# Tuning a minibinder against a MarR family regulator

Our target is a MarR family winged helix-turn-helix transcriptional regulator from Oscillibacter.

Target sequence: MDNYALFQDYLQLDHQIDEFYHTLAQRVGLSDSALWVLWSLMELGEGCTQTDICRQFFLTKQTVHSSVRKLERDGLLALRPREGREVSLSLTGRGRELVRRSVLPVMEAERTAARGLTEEEWRTIIGLSRKWLSLFREAAASIPRSPKG

Starting binder: MKTFEEVVSEVRERFRDIKVRPGASLELFESSDGALYFEYNGEAHLLFSDDDDFDDYNPESVIKYIKEVIEELER

Computed backbone of the complex, before any changes:
């Protein structure tokens, strides 16, 4: 098997992992974006801003705003104005109950799975992933920037 | 095609005519991250972002939505 075929196997695995998170979101009754917005909120803490969530998970502003709007309309989030024309997010009572039954179990399942690998296995995964990203960035360095940007 | 600033201006013009019960607060504001909200009695409600598609934008629909949210909150 040549190295490109091995790379394609790696990509297929990556897609399978994404699909599994999607399956978990569906299992607990959430869209993918709602799962990640609520997950970010749990990690950052209530009172954080939508800008904080975008930065945490590299979610686009459009995705976060759309999901927050829907969650607010569904009675799961409350939004409060803050100084500097910022808006903070918190869970409503209904939102806390939803997170307890949905997001927290998924987060705990991920943490449990992560504990199944050794420190050395994690260091290997991280090291190889960083090397791949560095090589890709170097190979892509000559791609011209789009005029729109 | 309308810009975010043009859309905000059209909503603001019509927003002034929205009536609320005595003692309620109602405000329209733009957030630092580029979205338009209305505030009703201390809670913010997101209307749209500056990167949304305004091809099907209708200011009367936005005002109708604001009124529906306020009515729901008063139930």
């Amino acid at each position: 098997m040549d190295n490109y075929a091995l790379f394609q196997d790696y990509l297929q695995l990556d897609h399978q992992i994404d699909e599994f998170y999607h399956t978990l979101a569906q299992r607990v009754g959430l869209s993918d974006s709602a799962l990640w917005v609520l997950w970010s909120l749990m990690e950052l803490g209530e009172g954080c801003t939508q800008t904080d969530i975008c930065r945490q998970f590299f979610l686009t502003k459009q995705t976060v705003h759309s999901s927050v709007r829907k969650l607010e309309r569904d009675g799961l989030l409350a939004l409060r104005p803050r100084e500097g024309r910022e808006v903070s997010l918190s869970l409503t009572g209904r939102g806390r109950e939803l997170v307890r039954r949905s997001v927290l179990p998924v987060m705990e399942a991920e943490r449990t799975a992560a504990r199944g690998l050794t420190e050395e296995e994690w260091r290997t995964i991280i090291g190889l992933s960083r090397k791949w990203l560095s090589l890709f960035r170097e190979a892509a360095a000559s791609i011209p920037r789009s005029p729109k940007g | 095609m309308k810009t975010f600033e043009e859309v905000v201006s059209e909503v603001r013009e019509r927003f002034r005519d929205i009536k609320v019960r005595p003692g309620a607060s109602l405000e329209l504001f733009e957030s630092s991250d580029g979205a338009l909200y209305f505030e009703y009695n201390g809670e913010a409600h997101l209307l749209f972002s500056d990167d949304d598609d305004f091809d099907d934008y209708n200011p009367e629909s936005v005002i109708k939505y604001i009124k529906e949210v306020i009515e729901e909150l008063e139930r």

Every structure here, and every gain, loss or tie, is estimated by computation rather than measured.

## 1. D51S

We begin in a binder loop with D51S, which is predicted to be advantageous. Aspartate and serine both only graze the target's K61 and Q62, so the contacts don't explain the gain. We carry S51 forward.

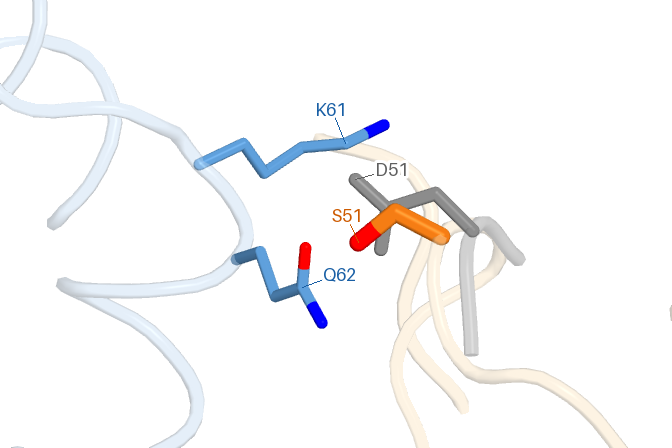
D51S, with the old side chain in gray, the new one in orange, and target residues K61 and Q62 in blue. Dashes in these pictures mark polar contacts in a single prediction; a bond that most other predictions lack is treated as absent in the text.

## 2. S49A

Next, S49A, in the binder's third strand, scores far below the best design so far. Serine rests against the target's H65 and hydrogen-bonds to it. Alanine lacks the hydroxyl for that bond, but this mutant cannot be placed reliably on the target, so any explanation is tentative. S49 stays.

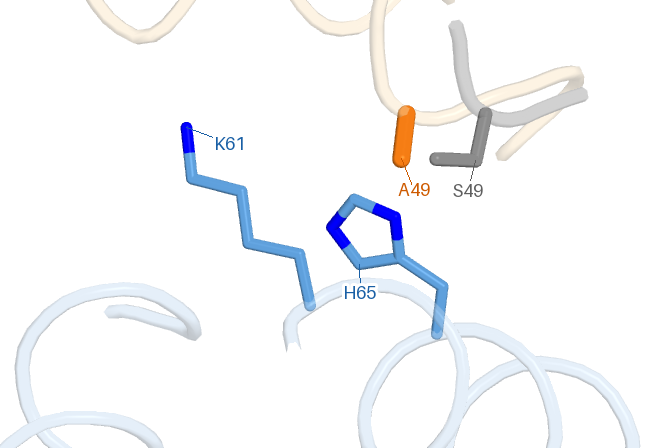
S49A beside target residues K61 and H65.

## 3. Y37F

In the second strand, Y37F underperforms badly in silico. Tyrosine lies against the target's L79 and V87 and hydrogen-bonds to its Q50. Phenylalanine keeps the ring without the hydroxyl, suggesting that the polar tip matters, although we again have no trustworthy model of the complex.

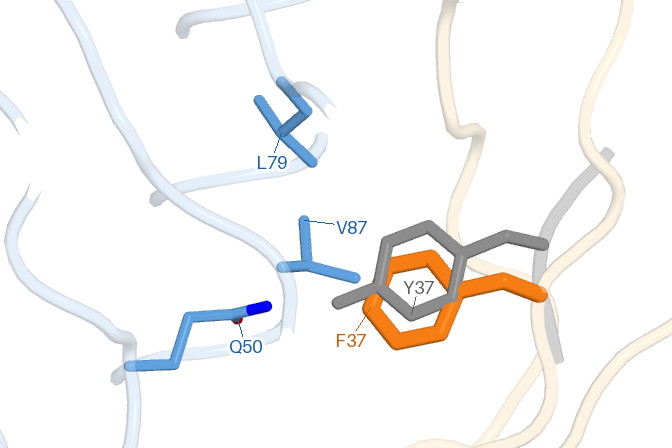
Y37F with target residues Q50, L79 and V87.

## 4. E30D

E30D, in the first strand, is predicted to be tolerated. Where glutamate only brushes the target's R85, aspartate makes a salt bridge and a backbone hydrogen bond. The binder's D33 and L46 gain hydrogen bonds too. Notice that these additions bring no clear benefit, so E30 remains.

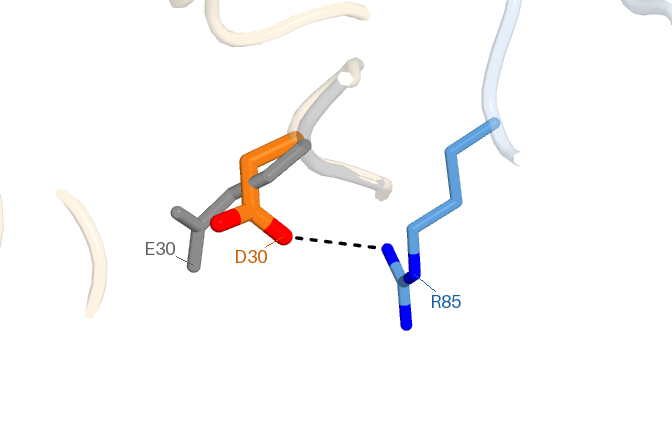
E30D next to the target's R85.

## 5. E43I

Back on the third strand, E43I comes out ahead in the prediction. Glutamate leans on the target's R80 and forms a salt bridge with it, while isoleucine keeps only the packing. Perhaps a nonpolar group against arginine's carbon chain is worth more here than a charge pair competing with water. We keep I43.

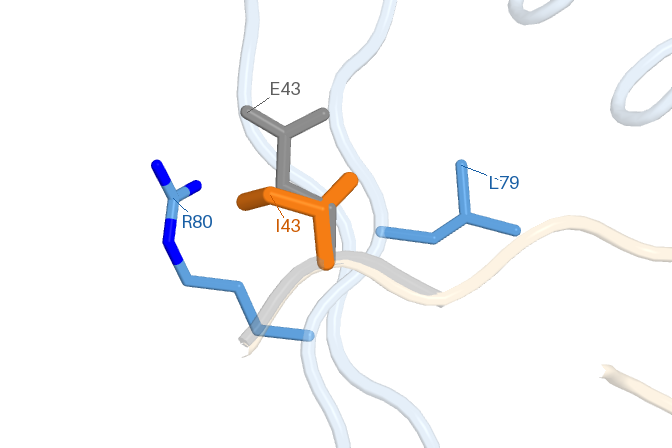
E43I alongside target residues L79 and R80.

## 6. L46M

Further along that strand, L46M is predicted to boost binding. Both side chains nestle against the target's helix at H65 and R69. M46 adds a backbone hydrogen bond to the target's R73, while the binder's L47 loses one to R69. Flexible, unbranched methionine may fit this surface more easily, and it joins S51 and I43.

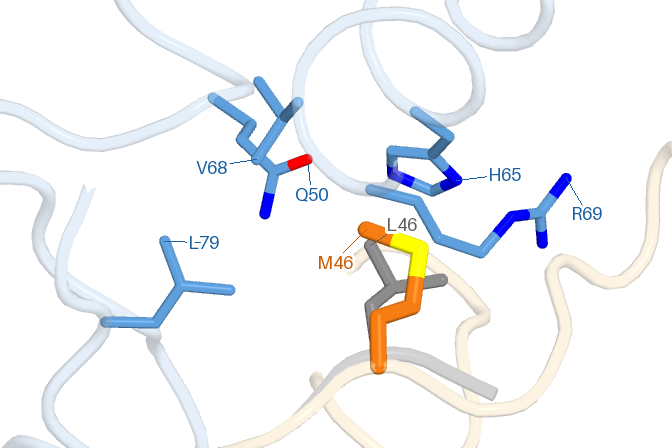
L46M among target residues Q50, H65, V68, R69 and L79.

## 7. V62T

V62T, in the binder's second helix, scores about level with the best design so far. Neither valine nor the similarly shaped, more polar threonine makes lasting contact with the target, which fits the tie. We leave V62 alone.

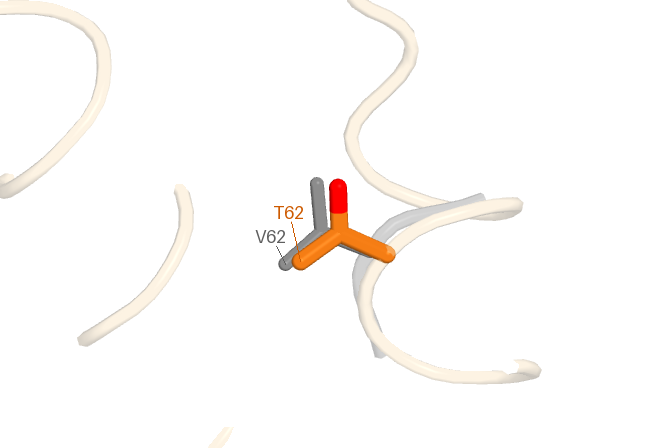
V62T, with no target residue near enough to be drawn.

## 8. F29N

The first-strand replacement F29N is predicted to be severely damaging. Phenylalanine covers the target's P81 and V87, whereas small, polar asparagine merely skims its R85. Hydrogen bonds from the binder's D33 and M46 to the target's H65 and R73 also disappear. The ring seems to act as a hydrophobic anchor.

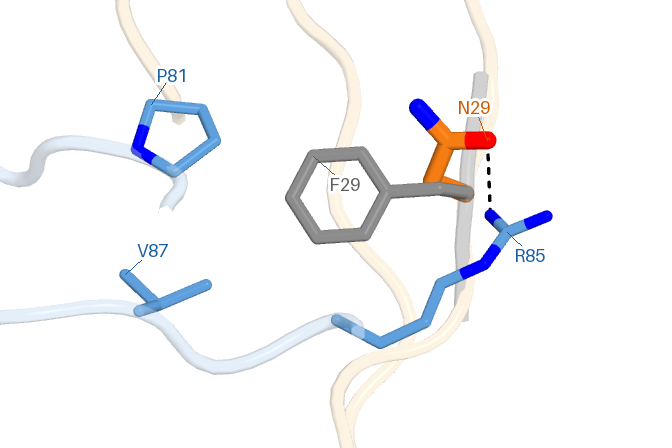
F29N with target residues P81, R85 and V87.

## 9. S49A

S49A returns, now alongside I43 and M46, and comes out behind in the prediction. This time we can see that alanine still touches the target's H65, without the hydrogen bond. The binder's D33 also shifts its backbone bond from the target's K61 to H65. Packing alone apparently cannot stand in for serine's hydroxyl.

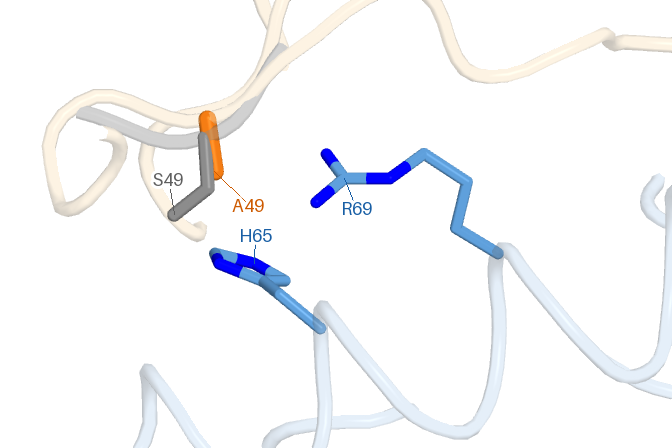
S49A near target residues H65 and R69.

## 10. G34Q

In the second strand, G34Q is predicted to diminish binding. Glycine makes only glancing contact with the target's K61 and H65, and glutamine only with K61, so the contacts tell us little. Possibly the backbone beside this loop needs glycine's freedom.

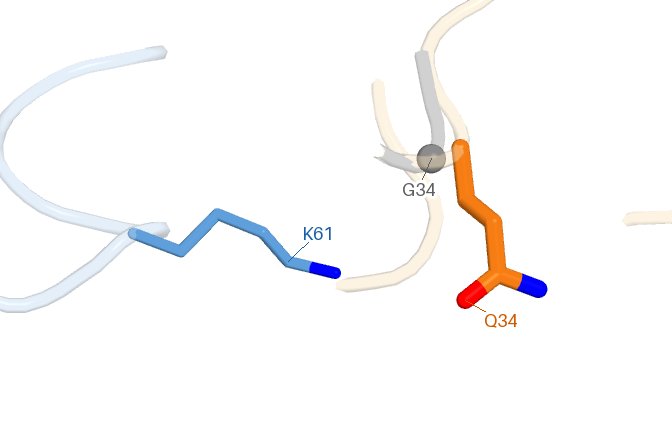
G34Q beside the target's K61.

## 11. S49H

What about a larger side chain at binder position 49? S49H falls far behind in the prediction. Histidine contacts the target's Q62 and H65 and hydrogen-bonds to its S66, and the binder's L47 regains its backbone bond to the target's R69. Yet, as with alanine, the hydrogen bond to H65 is missing. Serine's size and hydroxyl may both matter.

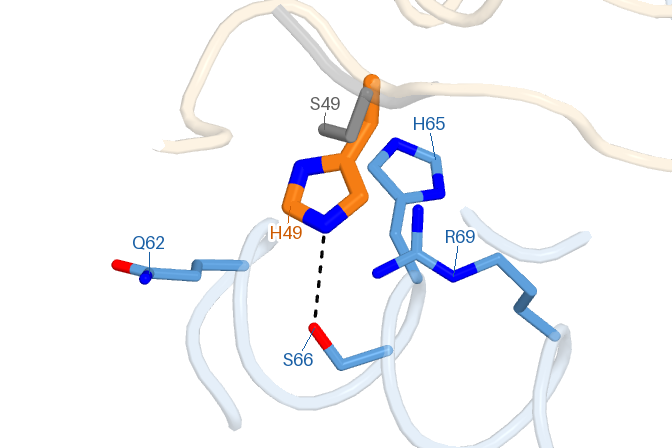
S49H among target residues Q62, H65, S66 and R69.

## 12. D33N

D33N, in the loop between the first two strands, underperforms in silico. Aspartate hydrogen-bonds to the target's H65 and has a backbone bond to its K61. Neutral asparagine instead settles against H65 and makes a backbone bond there. The binder's S49 also loses its bond to H65, so the cost may be partly indirect.

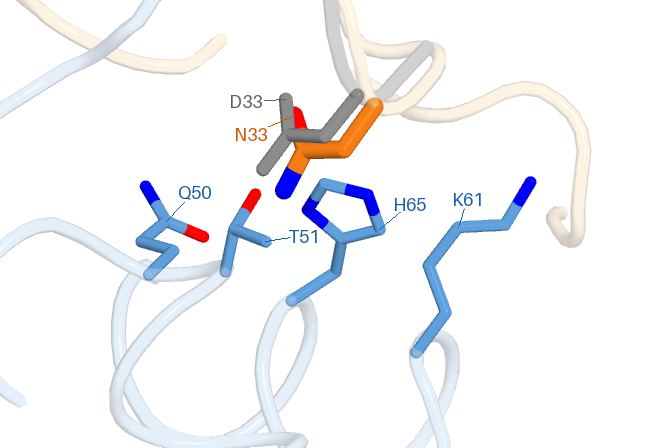
D33N with target residues Q50, T51, K61 and H65.

## 13. D33L

At the same position, D33L is predicted to be tolerated. Leucine gives up the bond to the target's H65 but keeps the backbone bond to K61 and rests against Q50. The binder's A35 and A44 gain contact with the target's H65 and R80, respectively. Charge therefore looks dispensable here, with new packing perhaps offsetting the lost bond. With no clear gain, we retain D33.

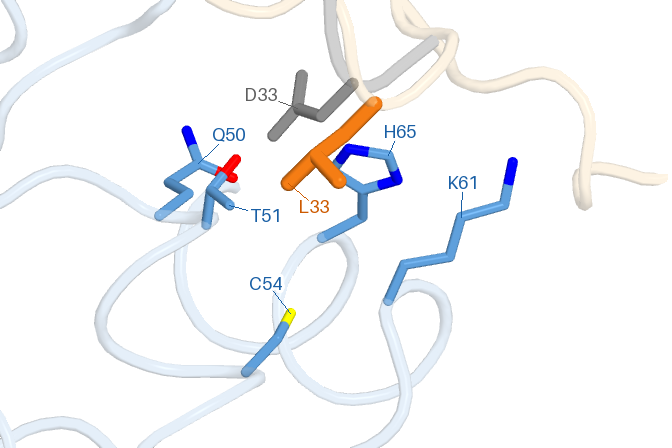
D33L with target residues Q50, T51, C54, K61 and H65.

## 14. Y37R

Returning to the second strand, Y37R scores far below the best design so far. Like tyrosine, arginine bonds to the target's Q50 and touches its V87, so these contacts don't explain the drop. Elsewhere, the binder's D33 loses its bond to the target's H65, and M46 gains a backbone bond to the target's E72. Together with Y37F, this suggests that the site favors ring and hydroxyl combined.

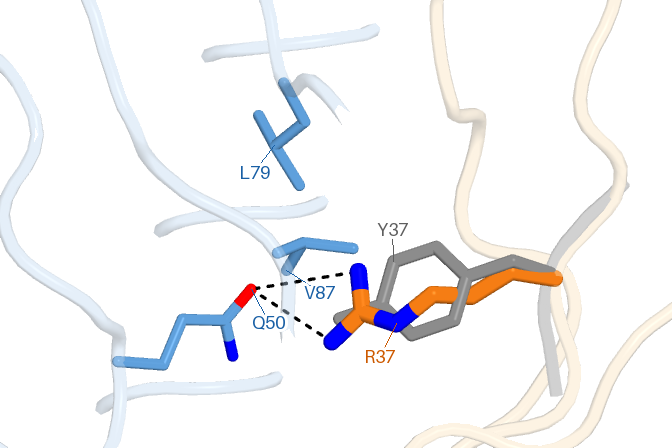
Y37R beside target residues Q50, L79 and V87.

## 15. F29H

F29H is predicted to diminish binding sharply. Histidine keeps a ring on the first strand, but phenylalanine's close fit with the target's P81 and V87 gives way to faint contact with those residues and R85. As with asparagine, a smaller, more polar group seems ill suited to this nonpolar patch.

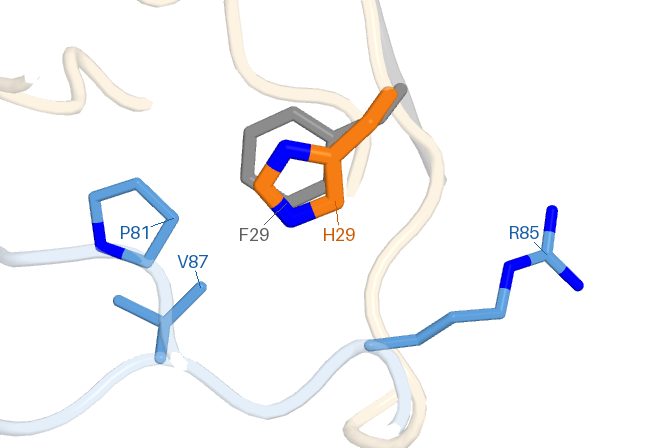
F29H near target residues P81, R85 and V87.

## 16. L47D

On the third strand, L47D is predicted to be highly damaging. Leucine hardly reaches the target's R69 and R73, while aspartate gains a backbone hydrogen bond to R73, and the binder's Y37 picks up contact with the target's L79. Those gains cannot explain the result. Aspartate is a poor strand former, so the binder's own fold may suffer.

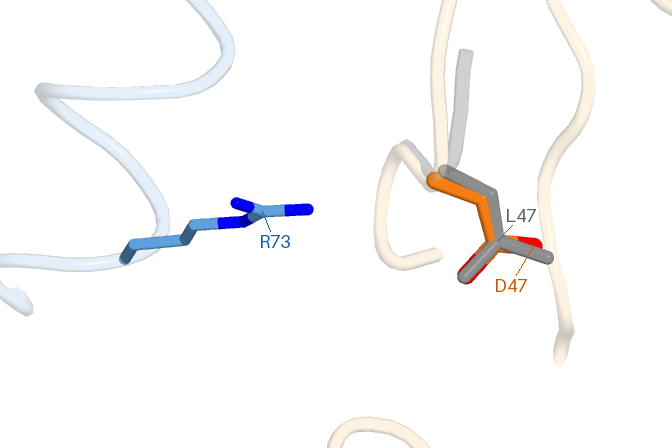
L47D next to the target's R73.

## 17. D52S

The loop replacement D52S comes out behind in the prediction. Aspartate forms a salt bridge with the target's R69, whereas serine holds no lasting contact. The same replacement helps next door at position 51, where no salt bridge is at stake, so the lost charge pair is the likely cost. D52 stays.

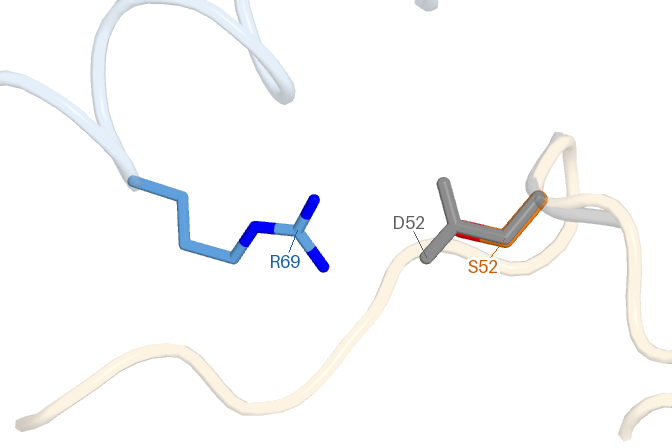
D52S beside the target's R69.

## What this target wants

The best design overall is E43I/L46M/D51S. It far outperforms the starting binder in silico, and its interface is predicted with confidence.

Final binder: MKTFEEVVSEVRERFRDIKVRPGASLELFESSDGALYFEYNGIAHMLFSDSDDFDDYNPESVIKYIKEVIEELER

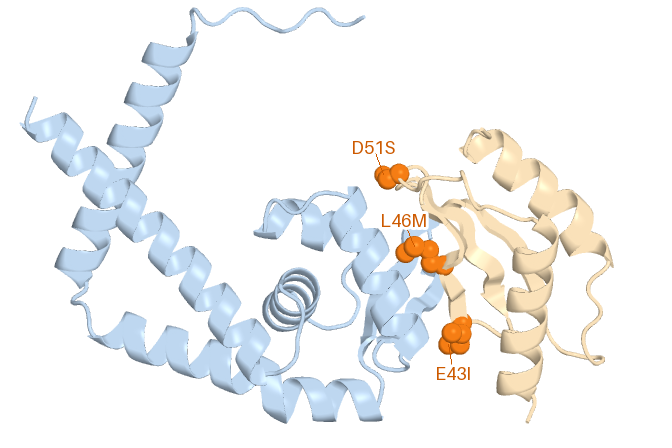
The final complex, with the target in pale blue, the binder in pale orange, and the E43I/L46M/D51S side chains as orange spheres.

So what should we take home? Along the target's strands, the predictions favor phenylalanine at binder position 29 to cover the target's P81 and V87, and tyrosine at 37 to reach its Q50 and V87. Isoleucine is preferred to glutamate at 43, against the target's R80. The binder's S32 and A44 pair backbone to backbone with the target's R85 and L79, though no mutant tests them.

Along the target's helix, the predictions favor a small hydroxyl-bearing serine at binder position 49, bonded to the target's H65, flexible methionine at 46 against its H65 and R69, and an acidic residue at 52 paired with its R69. Serine is preferred to aspartate at 51, while 33 accepts aspartate or leucine, both preserving the backbone bond to the target's K61.

Within the binder, the predictions argue against polar replacements for F29, giving up Y37's ring or hydroxyl, alanine or histidine at 49, asparagine at 33, glutamine at 34 and aspartate at 47. They also caution against chasing extra hydrogen bonds, since several mutants gain them and come out level or behind.